User: The binder, an antibody Fv, covers a patch of helices and loops on the phosphohistidine phosphatase SixA.

Target sequence: MRRLMLLRHAKTETDAPSGRDQDRRLDDRGHKDAARMGDWIATHPPFPDTVLVSHAARARQTWDIAWEAMKDRVPPPQVEILPELYGADPAVILDTIRTATAPADPKQLLLVGHNPGMHEVALMLIGGGDPDGAKALGHNLPTAGLAIFDFDVKDWDDVAYRRGKLVLFVSPKLLR

Starting Fv: VH: EVQLVQSGPELKKPGASVKVSCKASGYDFIVYYMNWVRQAPGQGLEWMGWILPLIGKPTYADDFKGRFVFSLDTSVSTAYLQISSLKAEDTAVYYCERDSDFDNWGQGTLVTVSS VL: DIQVTQSPSSLSASVGDRVTITCITSTDVRKYLNWYQQKPGKVPKLLISGASTLQPGVPSRFSGSGSGTDFTLTISSLQPEDVATYYCLQGYGTPPTFGQGTKVEIK

Computed backbone of the complex, before any changes:
């Protein structure tokens, strides 16, 4: 059994001082939402063993703020910053998941990334699970939204589309 | 028990249209992809594409982009295949199949196109 | 697309013979290869999932083996009711792809 957690970065400012998209930072709501999602993760085991984060500032901030909310309650995961997750298509995201076995071989894998790729891959992975969570996910994967899938596999290489059981969909809005 | 019940056989002339239905029961319709598979007489199985009922967005195999349209009515847990501008080579059995391991097939719908 | 090459395309064997059918995929599909039996005028029936898992109600003379790119369906002792066309399917890649089929006949 392997658990995949897909987290879209939290809400951002429209622009960055540098003018580069990758440098856009979280706004005030984004900070609050990232902390709320960190608290949610810390109160709903099992916890991530490995976290793969897009190198964009907004994704790194989302994880850093979530981790600050978790760190006194949760064992530290391995964290990797991956440039290939910035604006990644579903195929790139799936390849990233499938190569997660080495070297850590995590049981719980968290990705922090971007739409549309994160939303698209989440929908492509569905092969059963919670229909109410699925309806919400079908409408959108919002900023700081979290989709959780279970795969009945021994290795991440065996993850395939349409074989993920959607365990839960949660977002800052649904938690209010 | 998962069941997929398809509409009955169709006899059509070239240029007409046909709509095949596939009524699903025994599972949560919106969280499983629905496949369509074609088998022409004496031929093998061809994957035509799928649709996820949750969002209603179809994906077509390259050879089936154009005249083939997948649709749904989630209120009655039914998937549809529509074929327009029918040609003689569209004569085939059309199967719906609930995705995962391709182990829940409809009974098939024979569409015959002849002048 | 992942190509699936199934062989032979047809075979004839005597009752009691050992029959083997192979599927070779163009890329590694792990264990996501299924075997189906289709009798004339019938819907395909899943025999084996995940390369080697025999489905409930399927006779024990059927077995599957392999992983990665090379897969085999074996019928240890061919029976008259095994006359059918057999298909493999890879479900790892997108799109899923069928082998072209193997028609099995009795001599």
């Amino acid at each position: 059994m392997r658990r995949l957690m897909l987290l879209r970065h939290a809400k951002t400012e429209t622009d960055a001082p540098s003018g580069r998209d990758q440098d856009r930072r979280l706004d005030d709501r984004g900070h609050k939402d990232a902390a709320r999602m960190g608290d949610w993760i810390a109160t709903h085991p099992p916890f991530p063993d490995t976290v793969l984060v897009s190198h964009a500032a907004r994704a790194r901030q989302t994880w850093d703020i979530a981790w600050e909310a978790m760190k006194d309650r949760v064992p530290p995961p391995q964290v990797e910053i991956l440039p290939e997750l910035y604006g990644a298509d579903p195929a790139v995201i799936l390849d990233t998941i499938r190569t997660a076995t080495a070297p850590a071989d995590p049981k719980q894998l968290l990705l922090v990334g971007h739409n549309p790729g994160m939303h698209e891959v989440a929908l492509m992975l569905i092969g059963g699970g919670d229909p109410d969570g699925a309806k919400a996910l079908g409408h959108n994967l919002p900023t700081a939204g979290l989709a959780i899938f279970d795969f009945d596999v021994k290795d991440w290489d065996d993850v395939a589309y349409r074989r993920g059981k959607l365990v839960l969909f949660v977002s800052p809005k649904l938690l209010r | 028990e998962v069941q997929l019940v398809q509409s009955g056989p169709e006899l059509k002339k070239p240029g007409a249209s046909v709509k095949v239905s596939c009524k699903a029961s025994g599972y949560d319709f919106i969280v499983y992809y629905m496949n369509w598979v074609r088998q022409a007489p004496g031929q093998g199985l061809e994957w035509m594409g799928w649709i996820l009922p949750l969002i209603g967005k179809p994906t077509y195999a390259d050879d089936f982009k154009g005249r083939f349209v997948f649709s749904l009515d989630t209120s009655v847990s039914t998937a549809y295949l529509q074929i327009s501008s029918l040609k003689a080579e569209d004569t085939a059995v059309y199967y719906c199949e609930r995705d995962s391991d391709f182990d829940n097939w409809g009974q098939g719908t024979l569409v015959t196109v002849s002048s | 697309d992942i190509q699936v090459t199934q062989s032979p395309s047809s075979l004839s064997a005597s009752v009691g013979d050992r029959v083997t059918i192979t599927c070779i995929t163009s890329t590694d599909v792990r264990k996501y290869l299924n075997w189906y039996q289709q009798k004339p005028g019938k819907v395909p029936k899943l025999l084996i999932s995940g390369a080697s898992t025999l489905q409930p109600g399927v006779p024990s003379r059927f077995s599957g083996s392999g992983s990665g790119t090379d897969f085999t369906l074996t019928i240890s002792s061919l029976q008259p009711e095994d006359v059918a066309t057999y298909y493999c399917l890879q479900g790892y890649g997108t799109p899923p792809t069928f082998g072209q089929g193997t028609k099995v006949e009795i001599k």

How should I read what follows?

Advisor: All structures and outcomes are computed, and no affinity is measured. Numbering runs sequentially along each chain. Each round is compared with the reference, the best design so far.

User: Is heavy-chain S100L + light-chain G91D predicted to bind more tightly or loosely than the start?

Advisor: More loosely. D91 forms salt bridges with target R162 and R163, but L100 gives up serine's backbone hydrogen bond to R163. Heavy-chain V31 also loses target G128, so the new charge pairs apparently cannot cover the losses.

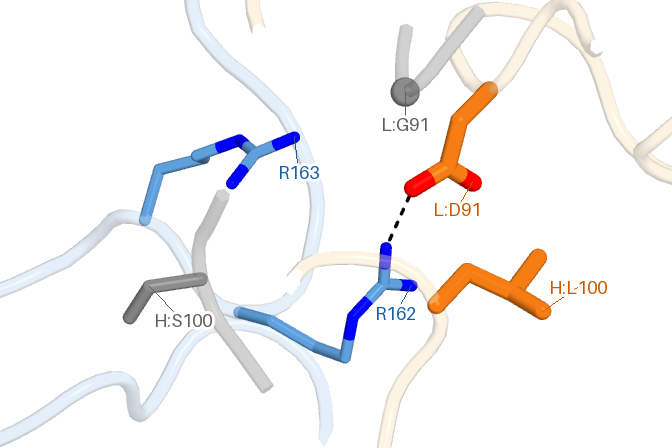
Light-chain G91D + heavy-chain S100L beside target R162 and R163, with old side chains gray, new ones orange and target residues blue. These views use one predicted model apiece and draw its polar contacts as dashes; a bond that most other predictions lack is treated as absent in the text.

User: Which way does predicted affinity move with heavy-chain D99G + light-chain G91S?

Advisor: Upward, making this the reference. Position 99 surrenders its salt bridge to target R162, while S91 hydrogen-bonds to R162 and R163, which glycine only grazed. A small polar residue plausibly fits there, though the swaps are not tested separately.

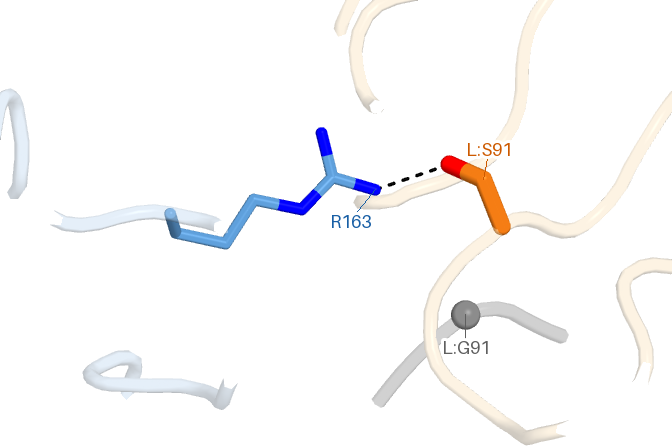
Light-chain G91S beside target R163.

User: Does the model class heavy-chain S100G + light-chain S91R as affinity-enhancing, affinity-reducing or neutral?

Advisor: Strongly affinity-reducing, with no reliable binding pose. Both serines hydrogen-bond to target R162 and R163 in the reference. Glycine removes a hydroxyl, and another arginine probably brings crowding and repulsion.

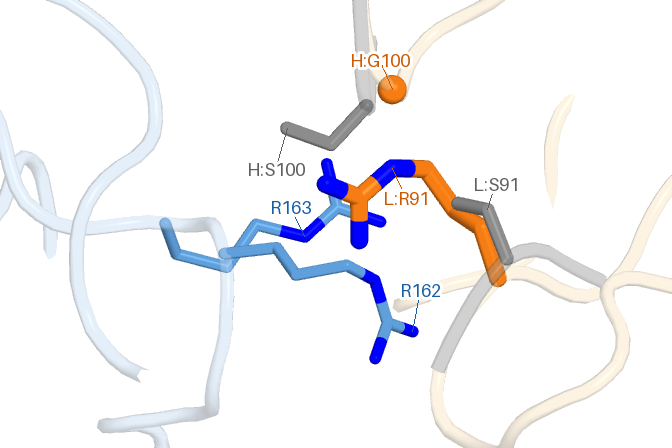
Light-chain S91R + heavy-chain S100G, overlaid on the earlier pose, with target R162 and R163.

User: Is light-chain R30S + P96L a tighter or looser binder in the predictions?

Advisor: Tighter, and both swaps carry forward. R30 pairs with target D157 but also sits near the positive R98. Serine drops both the attraction and the likely repulsion, while neighboring K31 and Y32 settle against target D158. L96 only brushes target R162, and its share is unclear.

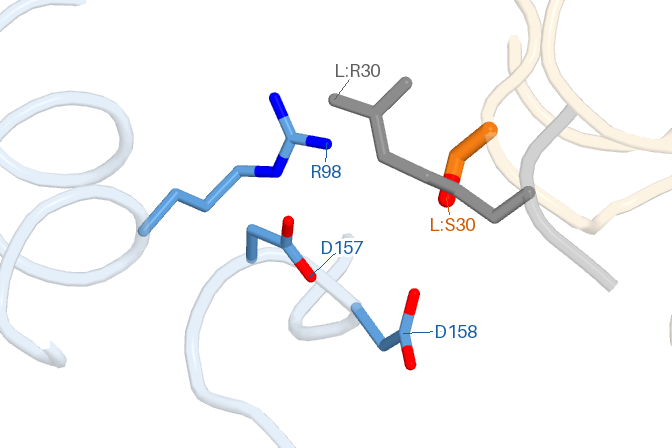
Light-chain R30S near target R98, D157 and D158.

User: Where does heavy-chain D101N + light-chain Y32N take predicted affinity?

Advisor: Sharply downward, and the model finds no dependable pose. In the reference, D101 forms a salt bridge with target R163, while Y32 lies against target D158, A160 and R163. The asparagines remove a charge and an aromatic ring, probably undermining R163's support from both chains.

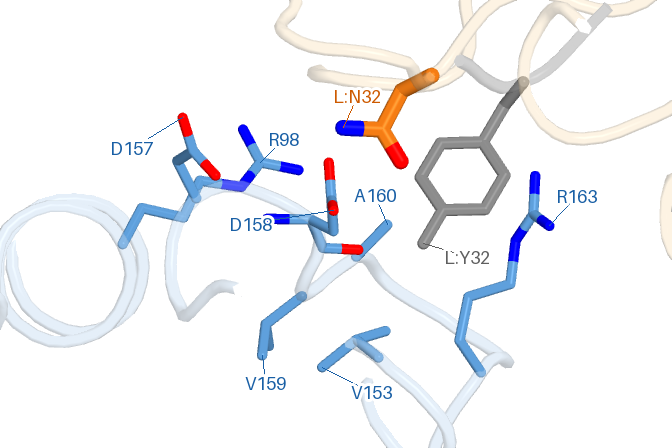
Light-chain Y32N with target residues including D158, A160 and R163.

User: How is heavy-chain Y33F + G99D classified?

Advisor: As strongly affinity-reducing in the model. D99 restores the salt bridge to target R162, and F33 keeps tyrosine's contact with R162 while adding target M124. However, the binder shifts, and heavy-chain D28 and I30 lose target P131. That displacement may outweigh the gains.

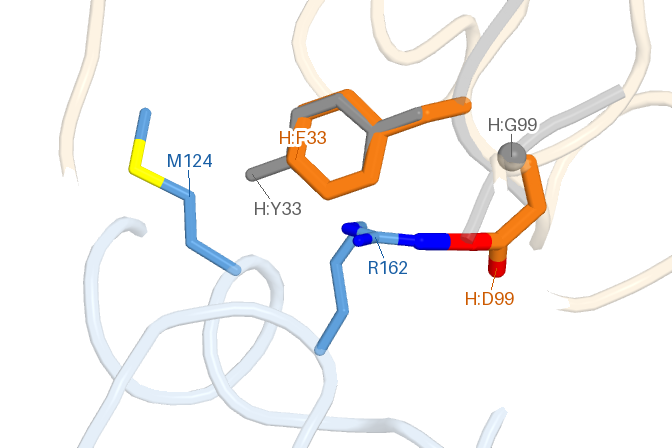
Heavy-chain Y33F + G99D near target M124 and R162, with the old binder overlaid on the new pose.

User: Should I expect tighter or looser binding from heavy-chain Y33T + W50Y?

Advisor: Much looser, by prediction. Both original rings rest against target R162. T33 still touches it, but Y50 scarcely does. Shrinking both side chains probably leaves the long arginine poorly enclosed.

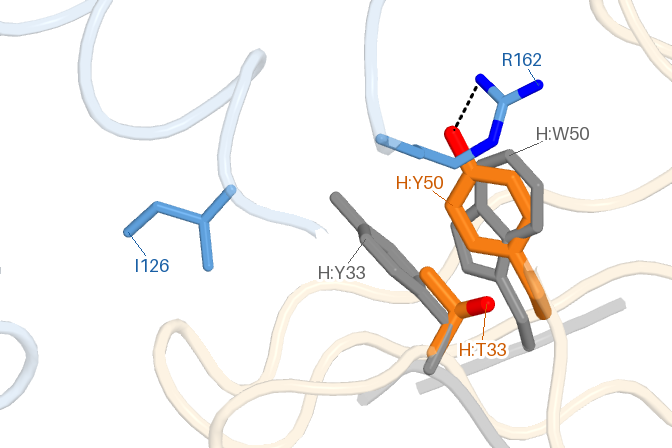
Heavy-chain Y33T + W50Y beside target I126 and R162.

User: Which direction does computed affinity go with heavy-chain I30V + V31D?

Advisor: Steeply down, with no trustworthy pose. In the reference, I30 rests on target P131 and K135, while V31 covers target G128 and P131 and makes a backbone hydrogen bond to G128. Shortening one hydrophobic side chain and charging the other likely spoils this close fit.

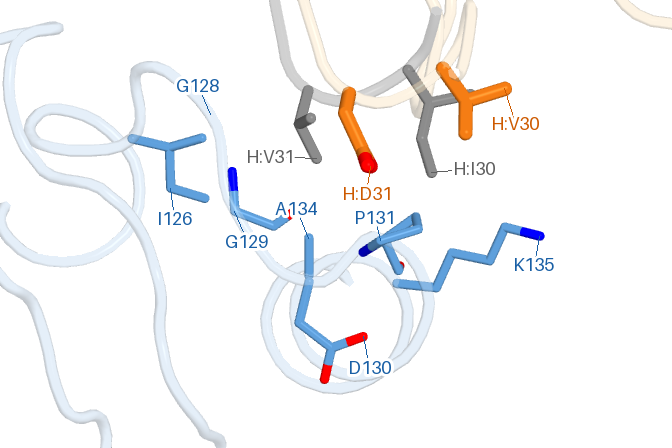
Heavy-chain I30V + V31D, overlaid on the earlier pose, with target residues including G128, P131 and K135.

User: Is heavy-chain I55V + D101E predicted to enhance affinity, reduce it or be neutral?

Advisor: To reduce it. E101 keeps the salt bridge to target R163, but the shorter V55 hardly reaches target L123, and heavy-chain L54 loses target K135. Lost packing or glutamate's extra length could be responsible.

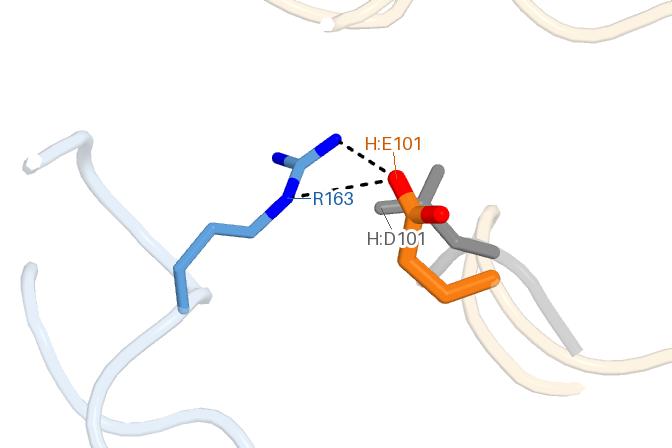
Heavy-chain D101E beside target R163.

User: Does heavy-chain L52F + G99D tighten or loosen modelled binding?

Advisor: It tightens it, and this becomes the reference. F52 reaches target I126, where leucine makes no steady contact, and D99 regains its salt bridge to target R162. Light-chain S91 adds a hydrogen bond to R162, although heavy-chain I55 loses target L123. Since G99D also appears in a much weaker prediction alongside Y33F, its value may depend on its neighbors.

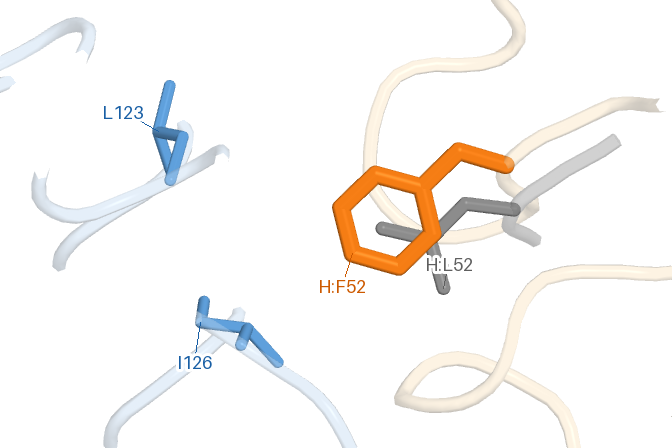
Heavy-chain L52F near target L123 and I126.

User: How does predicted affinity move with heavy-chain Y33K + D101N?

Advisor: Far downward, leaving no credible pose. Lysine replaces the ring against target R162 with a like charge, and asparagine removes the charge that pairs with target R163. Both plausibly make the arginines harder to accommodate.

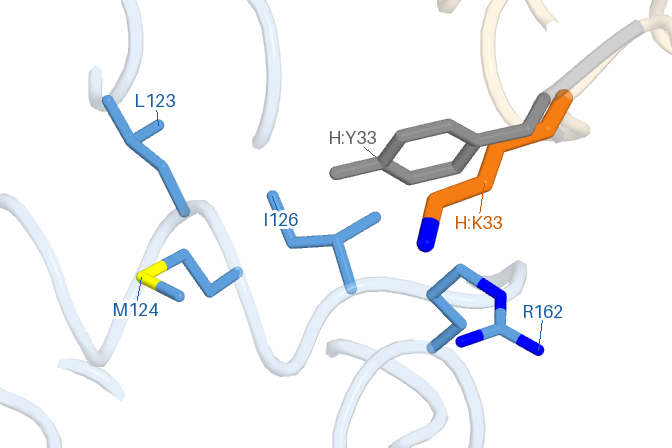
Heavy-chain Y33K, overlaid on the earlier pose, with target L123, M124, I126 and R162.

User: Which class does light-chain Y32N + S91Y fall into?

Advisor: Affinity-reducing, as modelled. N32 hydrogen-bonds to target R98 but abandons tyrosine's contacts with D158, A160 and R163. Y91 leans on R163 and keeps a backbone bond to R162, yet loses serine's other hydrogen bonds. The new ring seems an incomplete replacement.

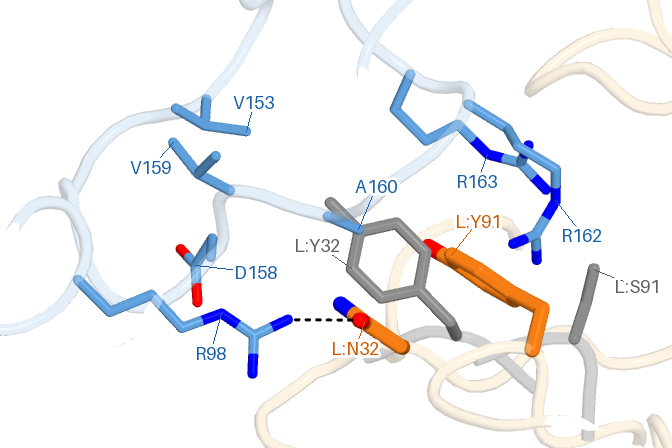
Light-chain Y32N + S91Y with target residues including R98, D158, R162 and R163.

User: Is heavy-chain Y32V + Y33F predicted to be tighter or looser?

Advisor: Far looser. V32 loses tyrosine's contact with target G127 and G128, and heavy-chain V31 loses its backbone bond to G128. F33 still touches target R162. Both variants carrying Y33F lose contacts with target P131, hinting that the hydroxyl helps position this binder loop, though neither isolates it.

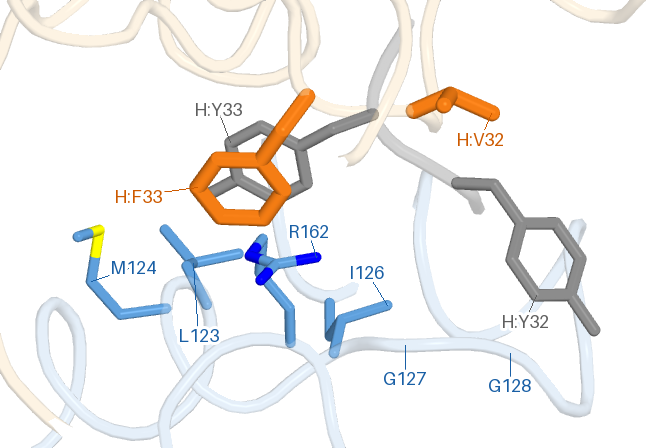
Heavy-chain Y32V + Y33F with target residues including G127, G128 and R162.

User: Which way does heavy-chain Y33E + light-chain Y92D send predicted affinity?

Advisor: Sharply down, without a convincing pose. In the reference, Y33 lies against target R162, while Y92 hydrogen-bonds to target R98 and touches A160. Acids might seem natural partners for arginines, but they apparently cannot replace the shape and packing of these rings.

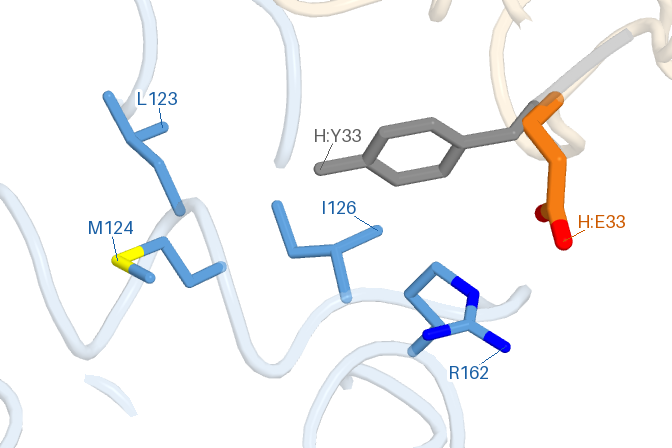
Heavy-chain Y33E, overlaid on the earlier pose, with target L123, M124, I126 and R162.

User: Which design is best overall?

Advisor: The one carrying heavy-chain L52F and light-chain R30S + G91S + P96L, with heavy-chain D99 restored. It is predicted to bind far better than the start, and its interface is modelled with confidence.

Final Fv: VH: EVQLVQSGPELKKPGASVKVSCKASGYDFIVYYMNWVRQAPGQGLEWMGWIFPLIGKPTYADDFKGRFVFSLDTSVSTAYLQISSLKAEDTAVYYCERDSDFDNWGQGTLVTVSS VL: DIQVTQSPSSLSASVGDRVTITCITSTDVSKYLNWYQQKPGKVPKLLISGASTLQPGVPSRFSGSGSGTDFTLTISSLQPEDVATYYCLQSYGTPLTFGQGTKVEIK

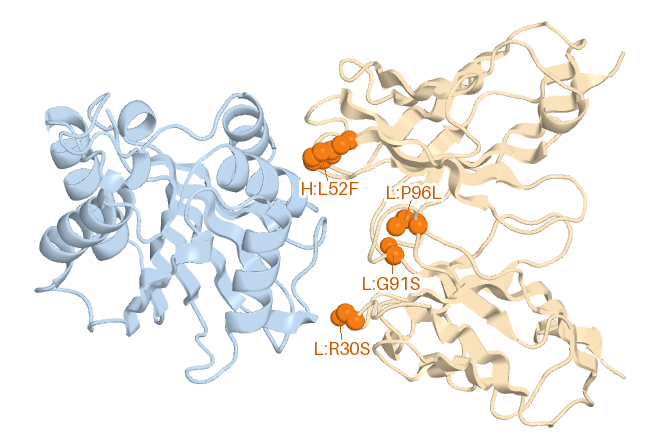
The final complex, with the target pale blue, the binder pale orange and side chains that differ from the start as orange spheres.

User: What does this target want from a binder?

Advisor: The predictions favor surrounding target R162 and R163 with rings, acids and small hydrogen-bonding residues. The rings are heavy-chain Y33 and W50 and light-chain Y32, the acids are heavy-chain D101 and, less certainly, D99, and the serines are heavy-chain S100 and light-chain S91.

Along target I126 to K135, they favor hydrophobic and aromatic side chains: heavy-chain I30, V31, Y32, F52 and L54. Near target R98, they favor light-chain Y92 and a small neutral residue at light-chain position 30.

They disfavor positive charges beside the target's arginines, bulky replacements for the central serines, and trading contact rings for smaller or charged residues. Because every round pairs two swaps, these single-position preferences remain inferences.